The problem at this site was to cover a stretch of apolar side chains, spread over a helix and a neighboring sheet, while accommodating the arginines and other polar groups around it. The target was a type VII secretion-associated protein from Corynebacterium bovis, and the binder was a three-helix minibinder of 67 residues.

Target sequence: MTVPGWRLTDVAGRRETWVSDDPGMRVIIAATNVPVRSQDALDTAVLDALAAASDLTVTGTGPVRYEERFPGSLTAWTVRFIDGAQVSVGCQYREATEERRRACEAVTWTVVKR

Starting binder: MIYELFKKQAKEIGDIDEEDIKEIMKKFEKAVKRKKLNGASLIILLFLIILAFYPEKSYRRWRRWRR

A model of the two together, with the target as the first chain:
């Protein structure tokens, strides 16, 4: 994966963690193979899975976006279908400020597979 | 069969230990009792649960501590 303007700090299997100068946020990107063949099919399956889960808030579709809240942080996920794989782009914040949300949105638009 | 899928996906995310797998399995079982899901949705549910587990766990361990 490539995240222009950010620094790669950790890689494990198909998960990457990227940081900026802001110590209160980071980007987590994970890819996995899924038995779907389009963004629309992925969106349908993700929404079904999220409906089974209890702690997640859907915030958008096409692509599906959802948020997960923990004590002391929030993670906002965007679930993209890129080159035949599910690529989940997550932004974790200590506090979800407008500036951090804008930075996250910019990242989710610029993530590419190489 | 389900356990092997858990191990495979956890390995692809990385940084998931045996205790994490037990907790992930509990959450997966609870979710599948809520709603009957097809095969694709089950695989995706598992991945979502594993991936959700990572930010909280890795954030708490993010404190880099020397030995």
């Amino acid at each position: 994966m490539t995240v222009p303007g950010w620094r790669l700090t950790d890689v494990a299997g198909r998960r990457e963690t990227w940081v900026s100068d802001d110590p209160g946020m980071r980007v987590i990107i994970a890819a996995t193979n899924v038995p779907v063949r389009s963004q629309d099919a992925l969106d349908t399956a993700v929404l079904d899975a999220l409906a089974a889960a209890s702690d997640l808030t859907v915030t958008g579709t096409g692509p599906v976006r959802y948020e997960e809240r923990f004590p002391g942080s929030l993670t906002a996920w965007t679930v993209r279908f890129i080159d035949g794989a599910q690529v989940s782009v997550g932004c974790q914040y200590r506090e979800a400020t407008e500036e951090r949300r804008r930075a996250c949105e910019a990242v989710t638009w610029t993530v590419v597979k190489r | 069969m389900i356990y092997e899928l858990f191990k495979k996906q956890a390995k692809e995310i990385g940084d998931i230990d045996e205790e994490d797998i037990k907790e992930i399995m509990k959450k997966f079982e609870k979710a599948v009792k809520r709603k009957k899901l097809n095969g694709a949705s089950l695989i995706i549910l598992l991945f979502l649960i594993i991936l959700a587990f990572y930010p909280e766990k890795s954030y708490r361990r993010w404190r880099r501590w020397r030995r």

All structures were modeled, and the effects on binding are computed estimates that no experiment has tested. In each round a script made swaps in the best binder so far, called the reference.

## Round 1: position 43

Ile43Asn replaced a residue in the binder's third helix that rested against target Pro35. If tested, it should come out about level with the reference, and it was not kept. Asparagine still met Pro35, suggesting that this contact did not require a hydrophobic side chain.

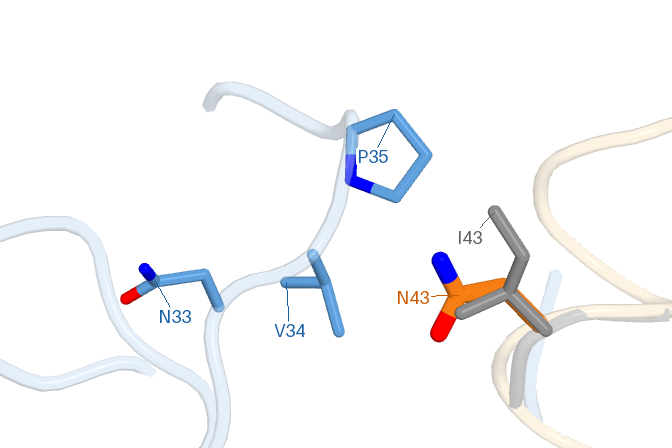
Ile43Asn, with the old side chain gray, the new one orange, and target Asn33, Val34 and Pro35 blue. Throughout, dashed lines are the polar contacts of just the one model drawn; some don't hold up in repeat predictions, and the text doesn't count them.

## Round 2: position 35

Lys35Asp changed a binder loop residue lying over target Ala51 and Ala52. In the model, the variant performed worse than the reference. Aspartate reached only Ala52. The shorter chain probably covered less of the target helix, and its charge may have been unwelcome near target Asp48.

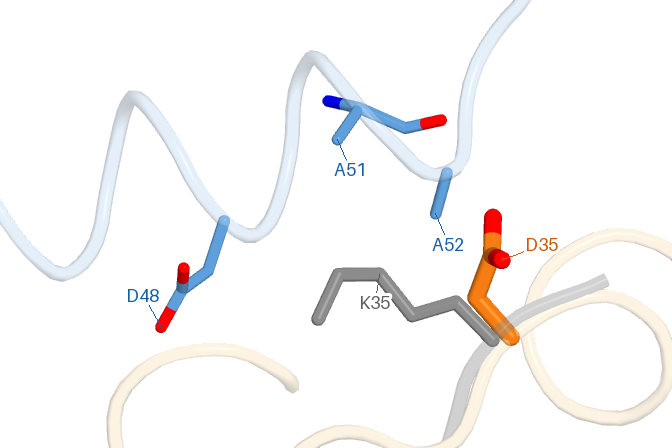
Lys35Asp beside target Asp48, Ala51 and Ala52.

## Round 3: positions 46, 50 and 62

In Leu46Ile/Ile50Val/Trp62Arg, only the tryptophan had a steady partner, target Arg26. The predicted effect was binding neither stronger nor weaker, so the reference stayed. None of the new residues held a steady target contact, which suggested that the tryptophan's contact was dispensable.

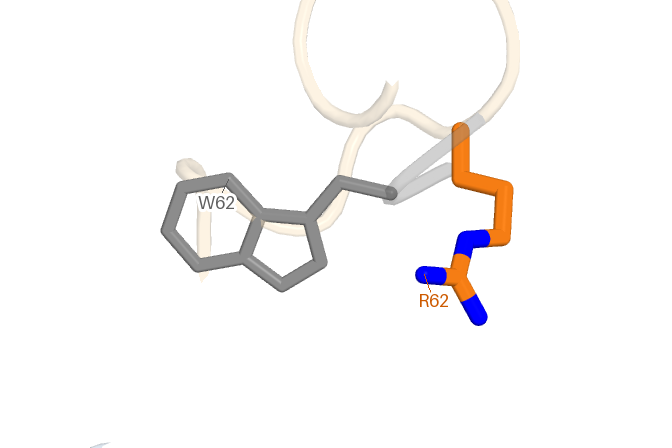
Trp62Arg, with the old binder laid onto the new pose and no target residue close enough to draw.

## Round 4: positions 11, 35, 44 and 51

Next came Lys11Gly/Lys35Tyr/Ile44Phe/Leu51Gln. Lys11 had no steady partner, while Lys35 touched target Ala51 and Ala52, Ile44 target Val34, Ala45 and Val46, and Leu51 target Ala30 and Trp77. The variant was expected to fall far short of the reference. It could not be placed reliably on the target, so no contacts explain the result. Crowding at 44 and a polar amide at 51 were plausible causes.

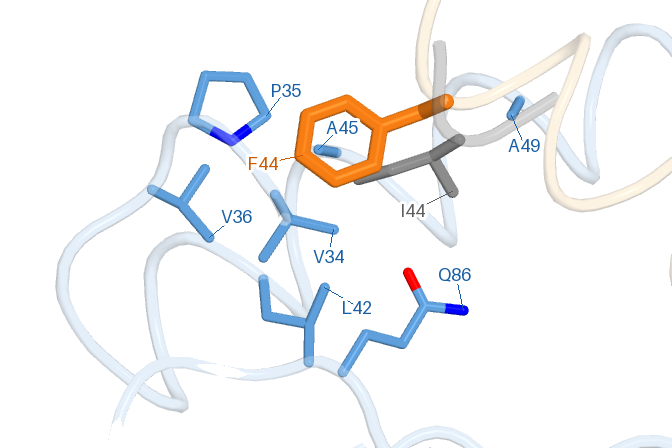
Ile44Phe among target Val34, Pro35, Leu42, Ala45, Ala49 and Gln86.

## Round 5: position 55

Pro55Val removed a proline from the third helix, where it touched target Ile28 and made a backbone hydrogen bond to target Gln92. The swap seemed highly favorable to predicted binding, and the variant became the reference.

Valine settled against target Phe70 and Trp77, and its backbone bonded to target Arg26. Farther away, binder Glu12 gained a salt bridge to target Arg14. A branched apolar group suits those aromatic rings, but losing proline may have mattered in itself: it lacks the amide hydrogen that a regular helix needs.

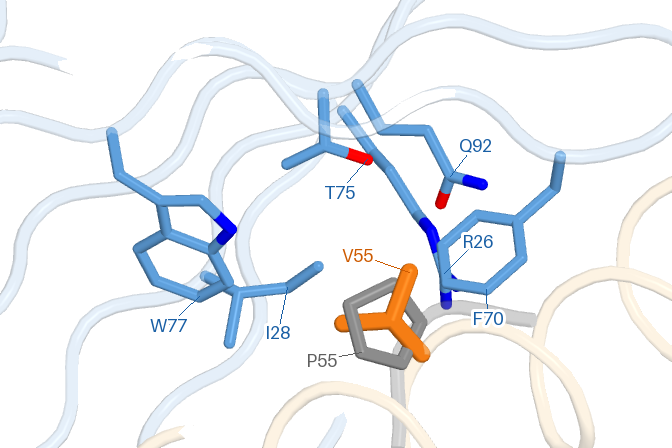
Pro55Val with target Arg26, Ile28, Phe70, Trp77 and Gln92.

## Round 6: position 13

Ile13Val trimmed a first-helix residue whose backbone bonded to target Arg15. Predicted affinity was left about as it was, and isoleucine stayed. Valine made the same bond, as one would expect of a main-chain interaction.

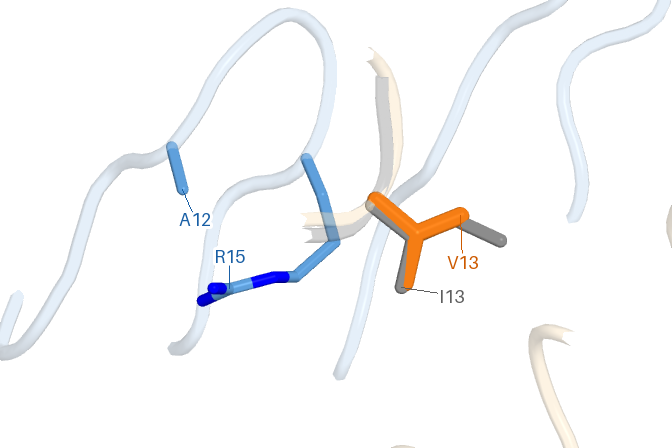
Ile13Val near target Ala12 and Arg15.

## Round 7: positions 9, 35, 56 and 63

Gln9His/Lys35Ile/Glu56Pro/Arg63Met spanned the binder. Gln9 and Arg63 had only grazed target Thr32 and Arg94, respectively. Lys35 lay over target Asp48, Ala51 and Ala52, and Glu56 against target Phe70. If tested, this variant should finish far behind the reference. Its position on the target was too uncertain to read contacts from. A new proline within the third helix was a reasonable suspect, though not an isolated one.

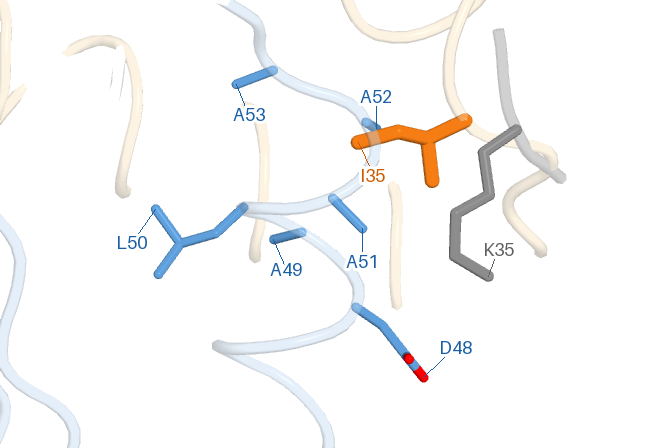
Lys35Ile, with the variant laid onto the earlier design's pose, beside target Asp48 through Ala53.

## Round 8: positions 46, 47, 55 and 62

Before Leu46Ile/Phe47Tyr/Val55Ala/Trp62Asn, Leu46 had no steady partner, Phe47 covered target Ala30 through Thr32, Val55 met target Phe70 and Trp77, and Trp62 lay along target Gly24 through Arg26. The modeled variant performed on par with the reference and was not kept.

Tyr47 retained only Thr32, and Asn62 just brushed Arg26. Ala55 lost both aromatic contacts, and its backbone bond moved from target Arg26 to Gln92. That this cost so little hinted that round 5 owed much to removing proline, although the other swaps could have compensated.

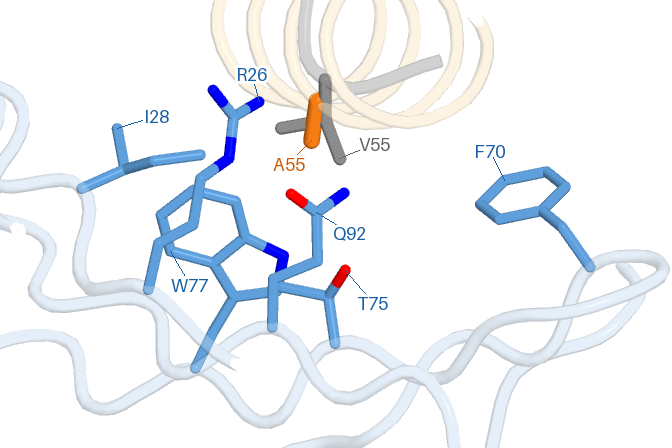
Val55Ala with target Arg26, Ile28, Phe70, Trp77 and Gln92.

## Round 9: positions 3, 41, 48 and 65

Tyr3Lys/Ser41Ala/Leu48Ile/Trp65Phe involved two interface residues: Ser41 bonded to the backbone of target Ala45, and Leu48 sat against target Leu50 and Tyr66. The predicted effect was stronger binding, and all four swaps entered the reference.

Ala41 traded the hydrogen bond for packing against Ala45, Ile48 kept both partners, and positions 3 and 65 still had no steady contact. Binder Ile44 now reached target Leu42, and binder Arg34 and Leu45 engaged target Ala53. The binder may have seated more snugly along the target helix, helped by alanine's helical preference, but no single swap could be credited.

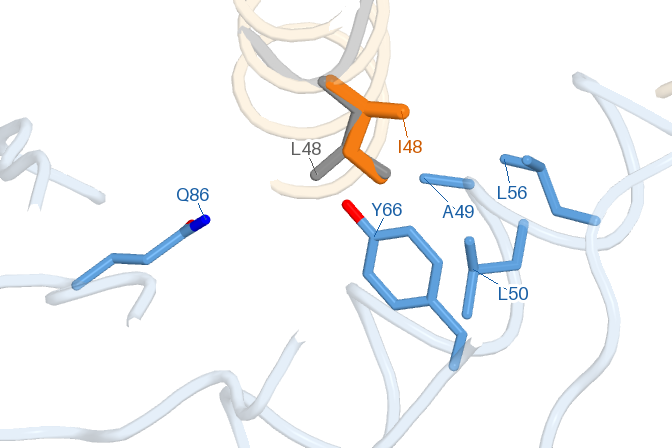
Leu48Ile among target Ala49, Leu50, Leu56, Tyr66 and Gln86.

## Round 10: positions 51, 54, 56 and 59

Leu51Phe/Tyr54Phe/Glu56Gln/Tyr59Phe ran along the third helix. Leu51 had touched target Ala30 and Trp77, and Glu56 target Phe70. Tyr54 had hydrogen-bonded to target Arg15 and Thr17, and Tyr59 to the backbone of target Gly72. The variant was expected to fall well short of the reference.

All four new residues kept their packing partners, but the tyrosines' hydrogen bonds disappeared with their hydroxyls. That loss, particularly at 54, may have been costly, as may the bulk of a ring at 51.

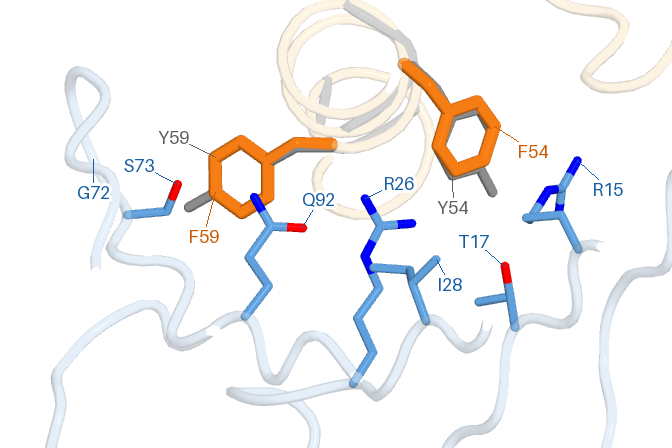
Tyr59Phe and Tyr54Phe with target Arg15, Thr17, Ile28, Gly72, Ser73 and Gln92.

## Round 11: positions 13, 18 and 59

In Ile13Val/Glu18Asp/Tyr59Glu, Ile13 had its backbone bond to target Arg15, Glu18 had no steady partner, and Tyr59 engaged target Gly72, Ser73 and Gln92. The set weakened predicted affinity.

Val13 kept its bond and Asp18 stayed clear, but Glu59 touched only Ser73, and binder Val55 lost its bond to target Arg26. Since Ile13Val had been neutral alone, the likeliest cause was that glutamate gave up the tyrosine's contacts without finding a charged partner here.

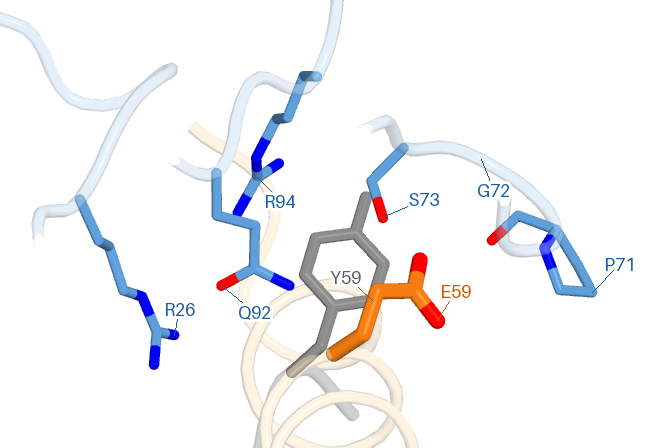
Tyr59Glu near target Arg26, Gly72, Ser73, Gln92 and Arg94.

## Round 12: positions 12, 43, 58 and 59

Glu12Gln/Ile43Asp/Ser58Arg/Tyr59Gln followed. Glu12 had paired its backbone with target Arg14 and Arg15 and formed a salt bridge with Arg14. Ile43 touched target Pro35, while Ser58 and Tyr59 bonded to target Arg26 and Gly72, respectively. In a test, this variant should trail the reference by a wide margin.

Gln12 preserved the backbone pairing without the salt bridge, Asp43 scarcely reached Pro35, and Gln59 bonded to target Pro71 instead. Arg58 lost the serine's bond and brought positive charge near target Arg26 and Arg94. A poorer charge match probably contributed.

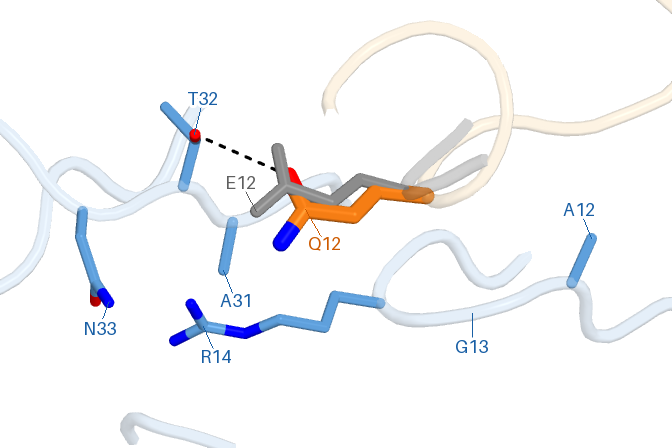
Glu12Gln with target Gly13, Arg14, Thr32 and Asn33.

## Round 13: position 43

Ile43His revisited the contact with target Pro35. The modeled variant performed about as well as the reference, which was retained. Histidine met Pro35 as asparagine had, again suggesting a tolerant position.

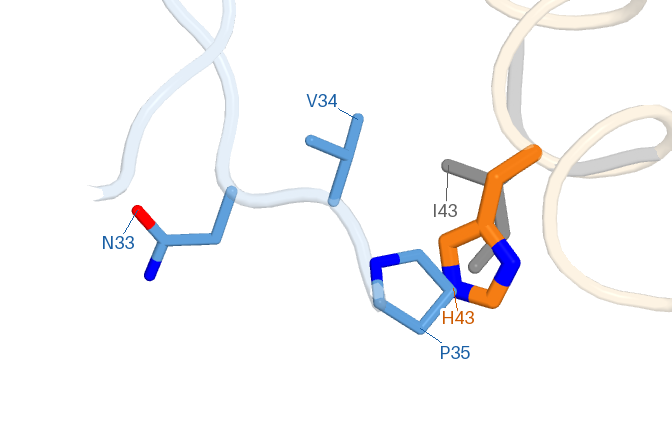
Ile43His beside target Asn33, Val34 and Pro35.

## Round 14: positions 13, 43, 56 and 59

Ile13Asn/Ile43Lys/Glu56Lys/Tyr59Asn changed residues whose target partners included Arg15, Pro35, Phe70 and Gly72, in that order. The computed effect was much weaker binding.

Asn13 and Lys56 kept the old contacts, Lys43 bonded to target Asn33, and Asn59 to target Pro71 and Ser73. Binder Glu12, however, lost its backbone bond to target Arg15. The contacts explained the size of the drop poorly, though added positive charge may have suited this arginine-bearing surface badly.

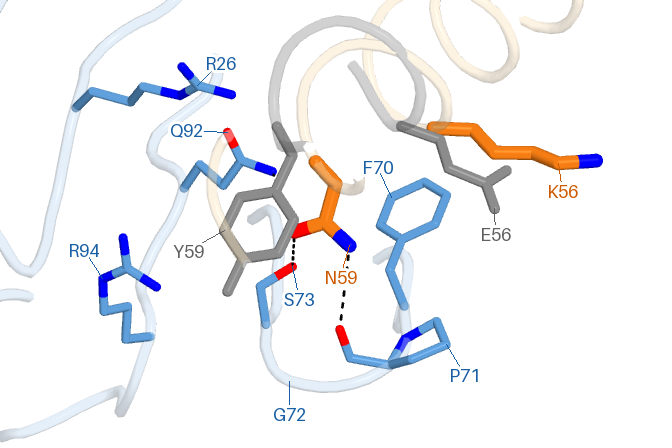
Tyr59Asn and Glu56Lys with target Arg26, Phe70, Pro71, Ser73 and Arg94.

## Round 15: positions 11, 47 and 51

Before Lys11Leu/Phe47Arg/Leu51Ile, Lys11 skimmed target Ala12 and Gly13, Phe47 covered target Ala30 through Thr32, and Leu51 spanned target Ala30 and Trp77. The variant was expected to bind far less well than the reference.

Arg47 held only Thr32 and Ile51 only Trp77, so both let go of Ala30. Binder Glu12 and Asp15 also lost bonds to target Arg15. A small alanine on a strand leaves room for a broad apolar partner, and arginine was probably a poor substitute.

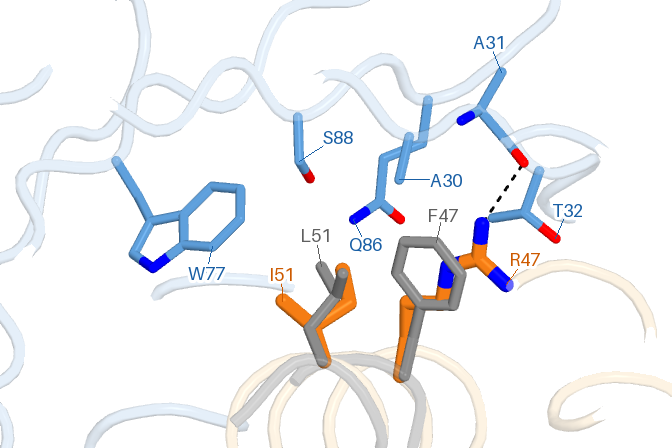
Phe47Arg and Leu51Ile with target Ala30, Ala31, Thr32 and Trp77.

## Round 16: positions 12, 37, 54 and 62

Glu12Phe/Leu37Tyr/Tyr54Glu/Trp62Tyr affected several patches. Glu12 had bonded to target Arg14, Arg15 and Thr32, and Leu37 touched target Asp48 and Ala52. Tyr54 engaged target Arg15, Thr17 and Ile28, and Trp62 target Gly24 through Arg26. The combination seemed strongly unfavorable to predicted binding.

Phe12 kept only packing and backbone pairing with Arg14. Glu54 formed a salt bridge with Arg15 but abandoned Thr17 and Ile28. Tyr37 added target Ala49, and Tyr62 shifted to target Pro23. Apparently the new contacts, even a well-matched charge, could not replace those lost.

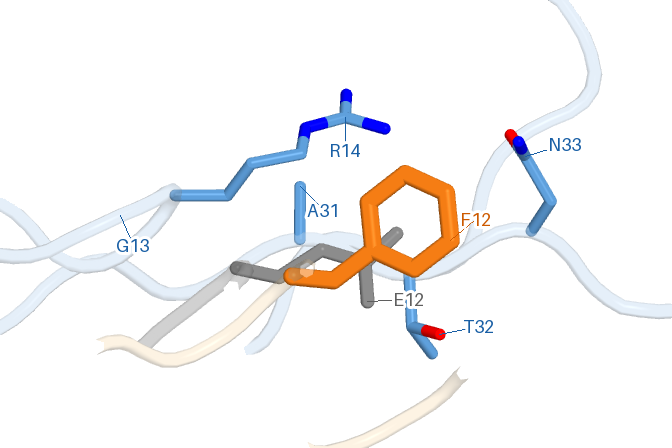
Glu12Phe with target Gly13, Arg14, Ala31 and Thr32.

## Round 17: positions 40, 44 and 51

In Ala40Tyr/Ile44Lys/Leu51Phe, Ala40 had faced target Pro35, Ile44 target Leu42, Ala45, Val46 and Ala49, and Leu51 target Ala30 and Trp77. If tested, the variant should land far behind the reference. No trustworthy bound arrangement emerged, so the cause remained conjecture: lysine would bring charge into an apolar hollow, and the rings might crowd the interface.

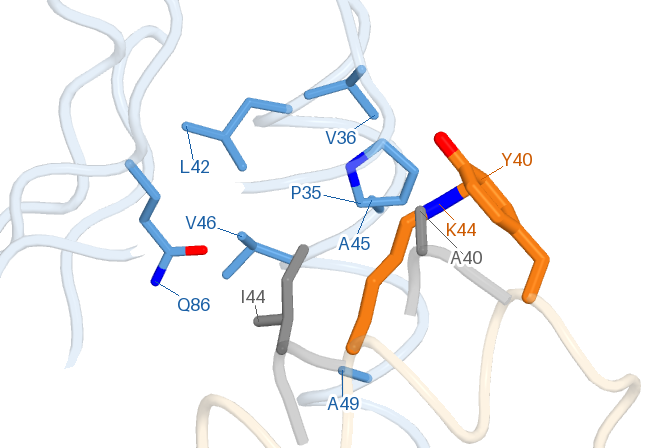
Ile44Lys and Ala40Tyr with target Pro35, Leu42, Ala45, Val46 and Ala49.

## Round 18: positions 59, 62 and 65

Tyr59Glu/Trp62Asp/Phe65Gln replaced three aromatics near the binder's C-terminus. Tyr59 had engaged target Gly72, Ser73 and Gln92, Trp62 lay along target Gly24 through Arg26, and Phe65 had no steady partner. In the model, the variant performed better than the reference and took its place.

Glu59 and Asp62 both formed salt bridges with target Arg94, binder Arg63 took over bonding to Gly72, and Gln65 stayed free. Tyr59Glu had found no such bridge in round 11, so its value appeared to depend on its neighbors. Perhaps exchanging the bulky tryptophan for a second acid let Arg94 engage both.

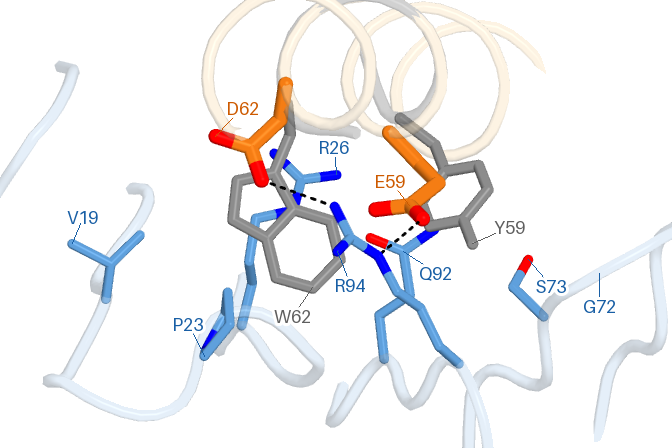
Tyr59Glu and Trp62Asp with target Pro23, Arg26, Gly72, Gln92 and Arg94.

## Round 19: positions 44, 47 and 56

Before Ile44Arg/Phe47Arg/Glu56Ala, Ile44 nestled among target Val34, Ala45, Val46 and Ala49, Phe47 covered target Ala30 through Thr32, and Glu56 touched target Phe70. The expected effect was weaker binding, and the swaps were dropped.

Arg44 found a hydrogen bond to target Gln86 but lost Val34 and Ala49, Arg47 again held only Thr32, and Ala56 still met Phe70. Binder Ala40 and Ile43 also left target Pro35. Two charged side chains probably fitted this apolar stretch poorly.

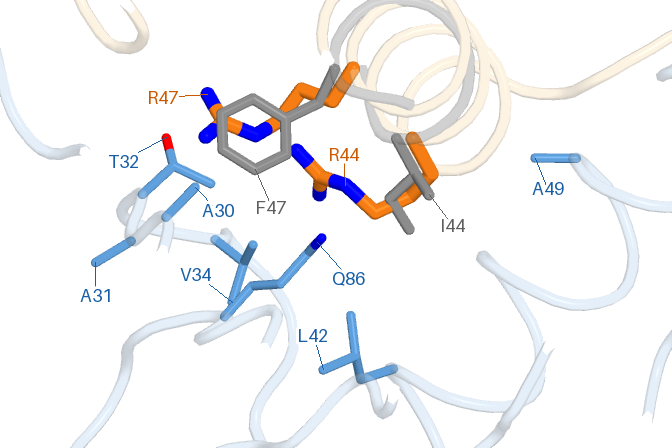
Ile44Arg and Phe47Arg with target Ala30, Thr32, Val34, Ala49 and Gln86.

## What the predictions favored

The best design came from round 18 and was predicted to bind far better than the start. It carried Tyr3Lys/Ser41Ala/Leu48Ile/Pro55Val/Tyr59Glu/Trp62Asp/Trp65Gln.

Final binder: MIKELFKKQAKEIGDIDEEDIKEIMKKFEKAVKRKKLNGAALIILLFIIILAFYVEKSERRDRRQRR

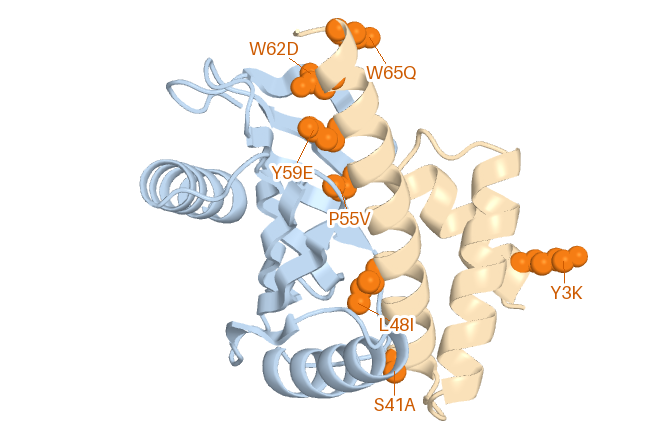
The final complex, with the target pale blue, the binder pale orange, and side chains that differ from the start as orange spheres.

The predictions favored a proline-free third helix with an apolar face. Binder Ile44, Leu45 and Ile48 met the target helix, Phe47 and Leu51 covered the sheet around target Ala30, and Val55 sat by target Trp77. Tyrosine at 47 and alanine at 55 were tolerated together, and position 43 accepted neutral polar residues.

Around that face, they favored well-placed polar groups: binder Glu12 against target Arg14, Lys35 near target Asp48, Tyr54 bonding to target Arg15 and Thr17, a small Ser58 by target Arg26, and paired acids at 59 and 62 for target Arg94.

They argued against proline at binder position 55 and aspartate at 35. On the less certain evidence of combined swaps, they also disfavored proline at 56, positive charge at 44, 47, 56 or 58, rings at 44 or 51, and the loss of the side-chain bonds made by Glu12 and Tyr54.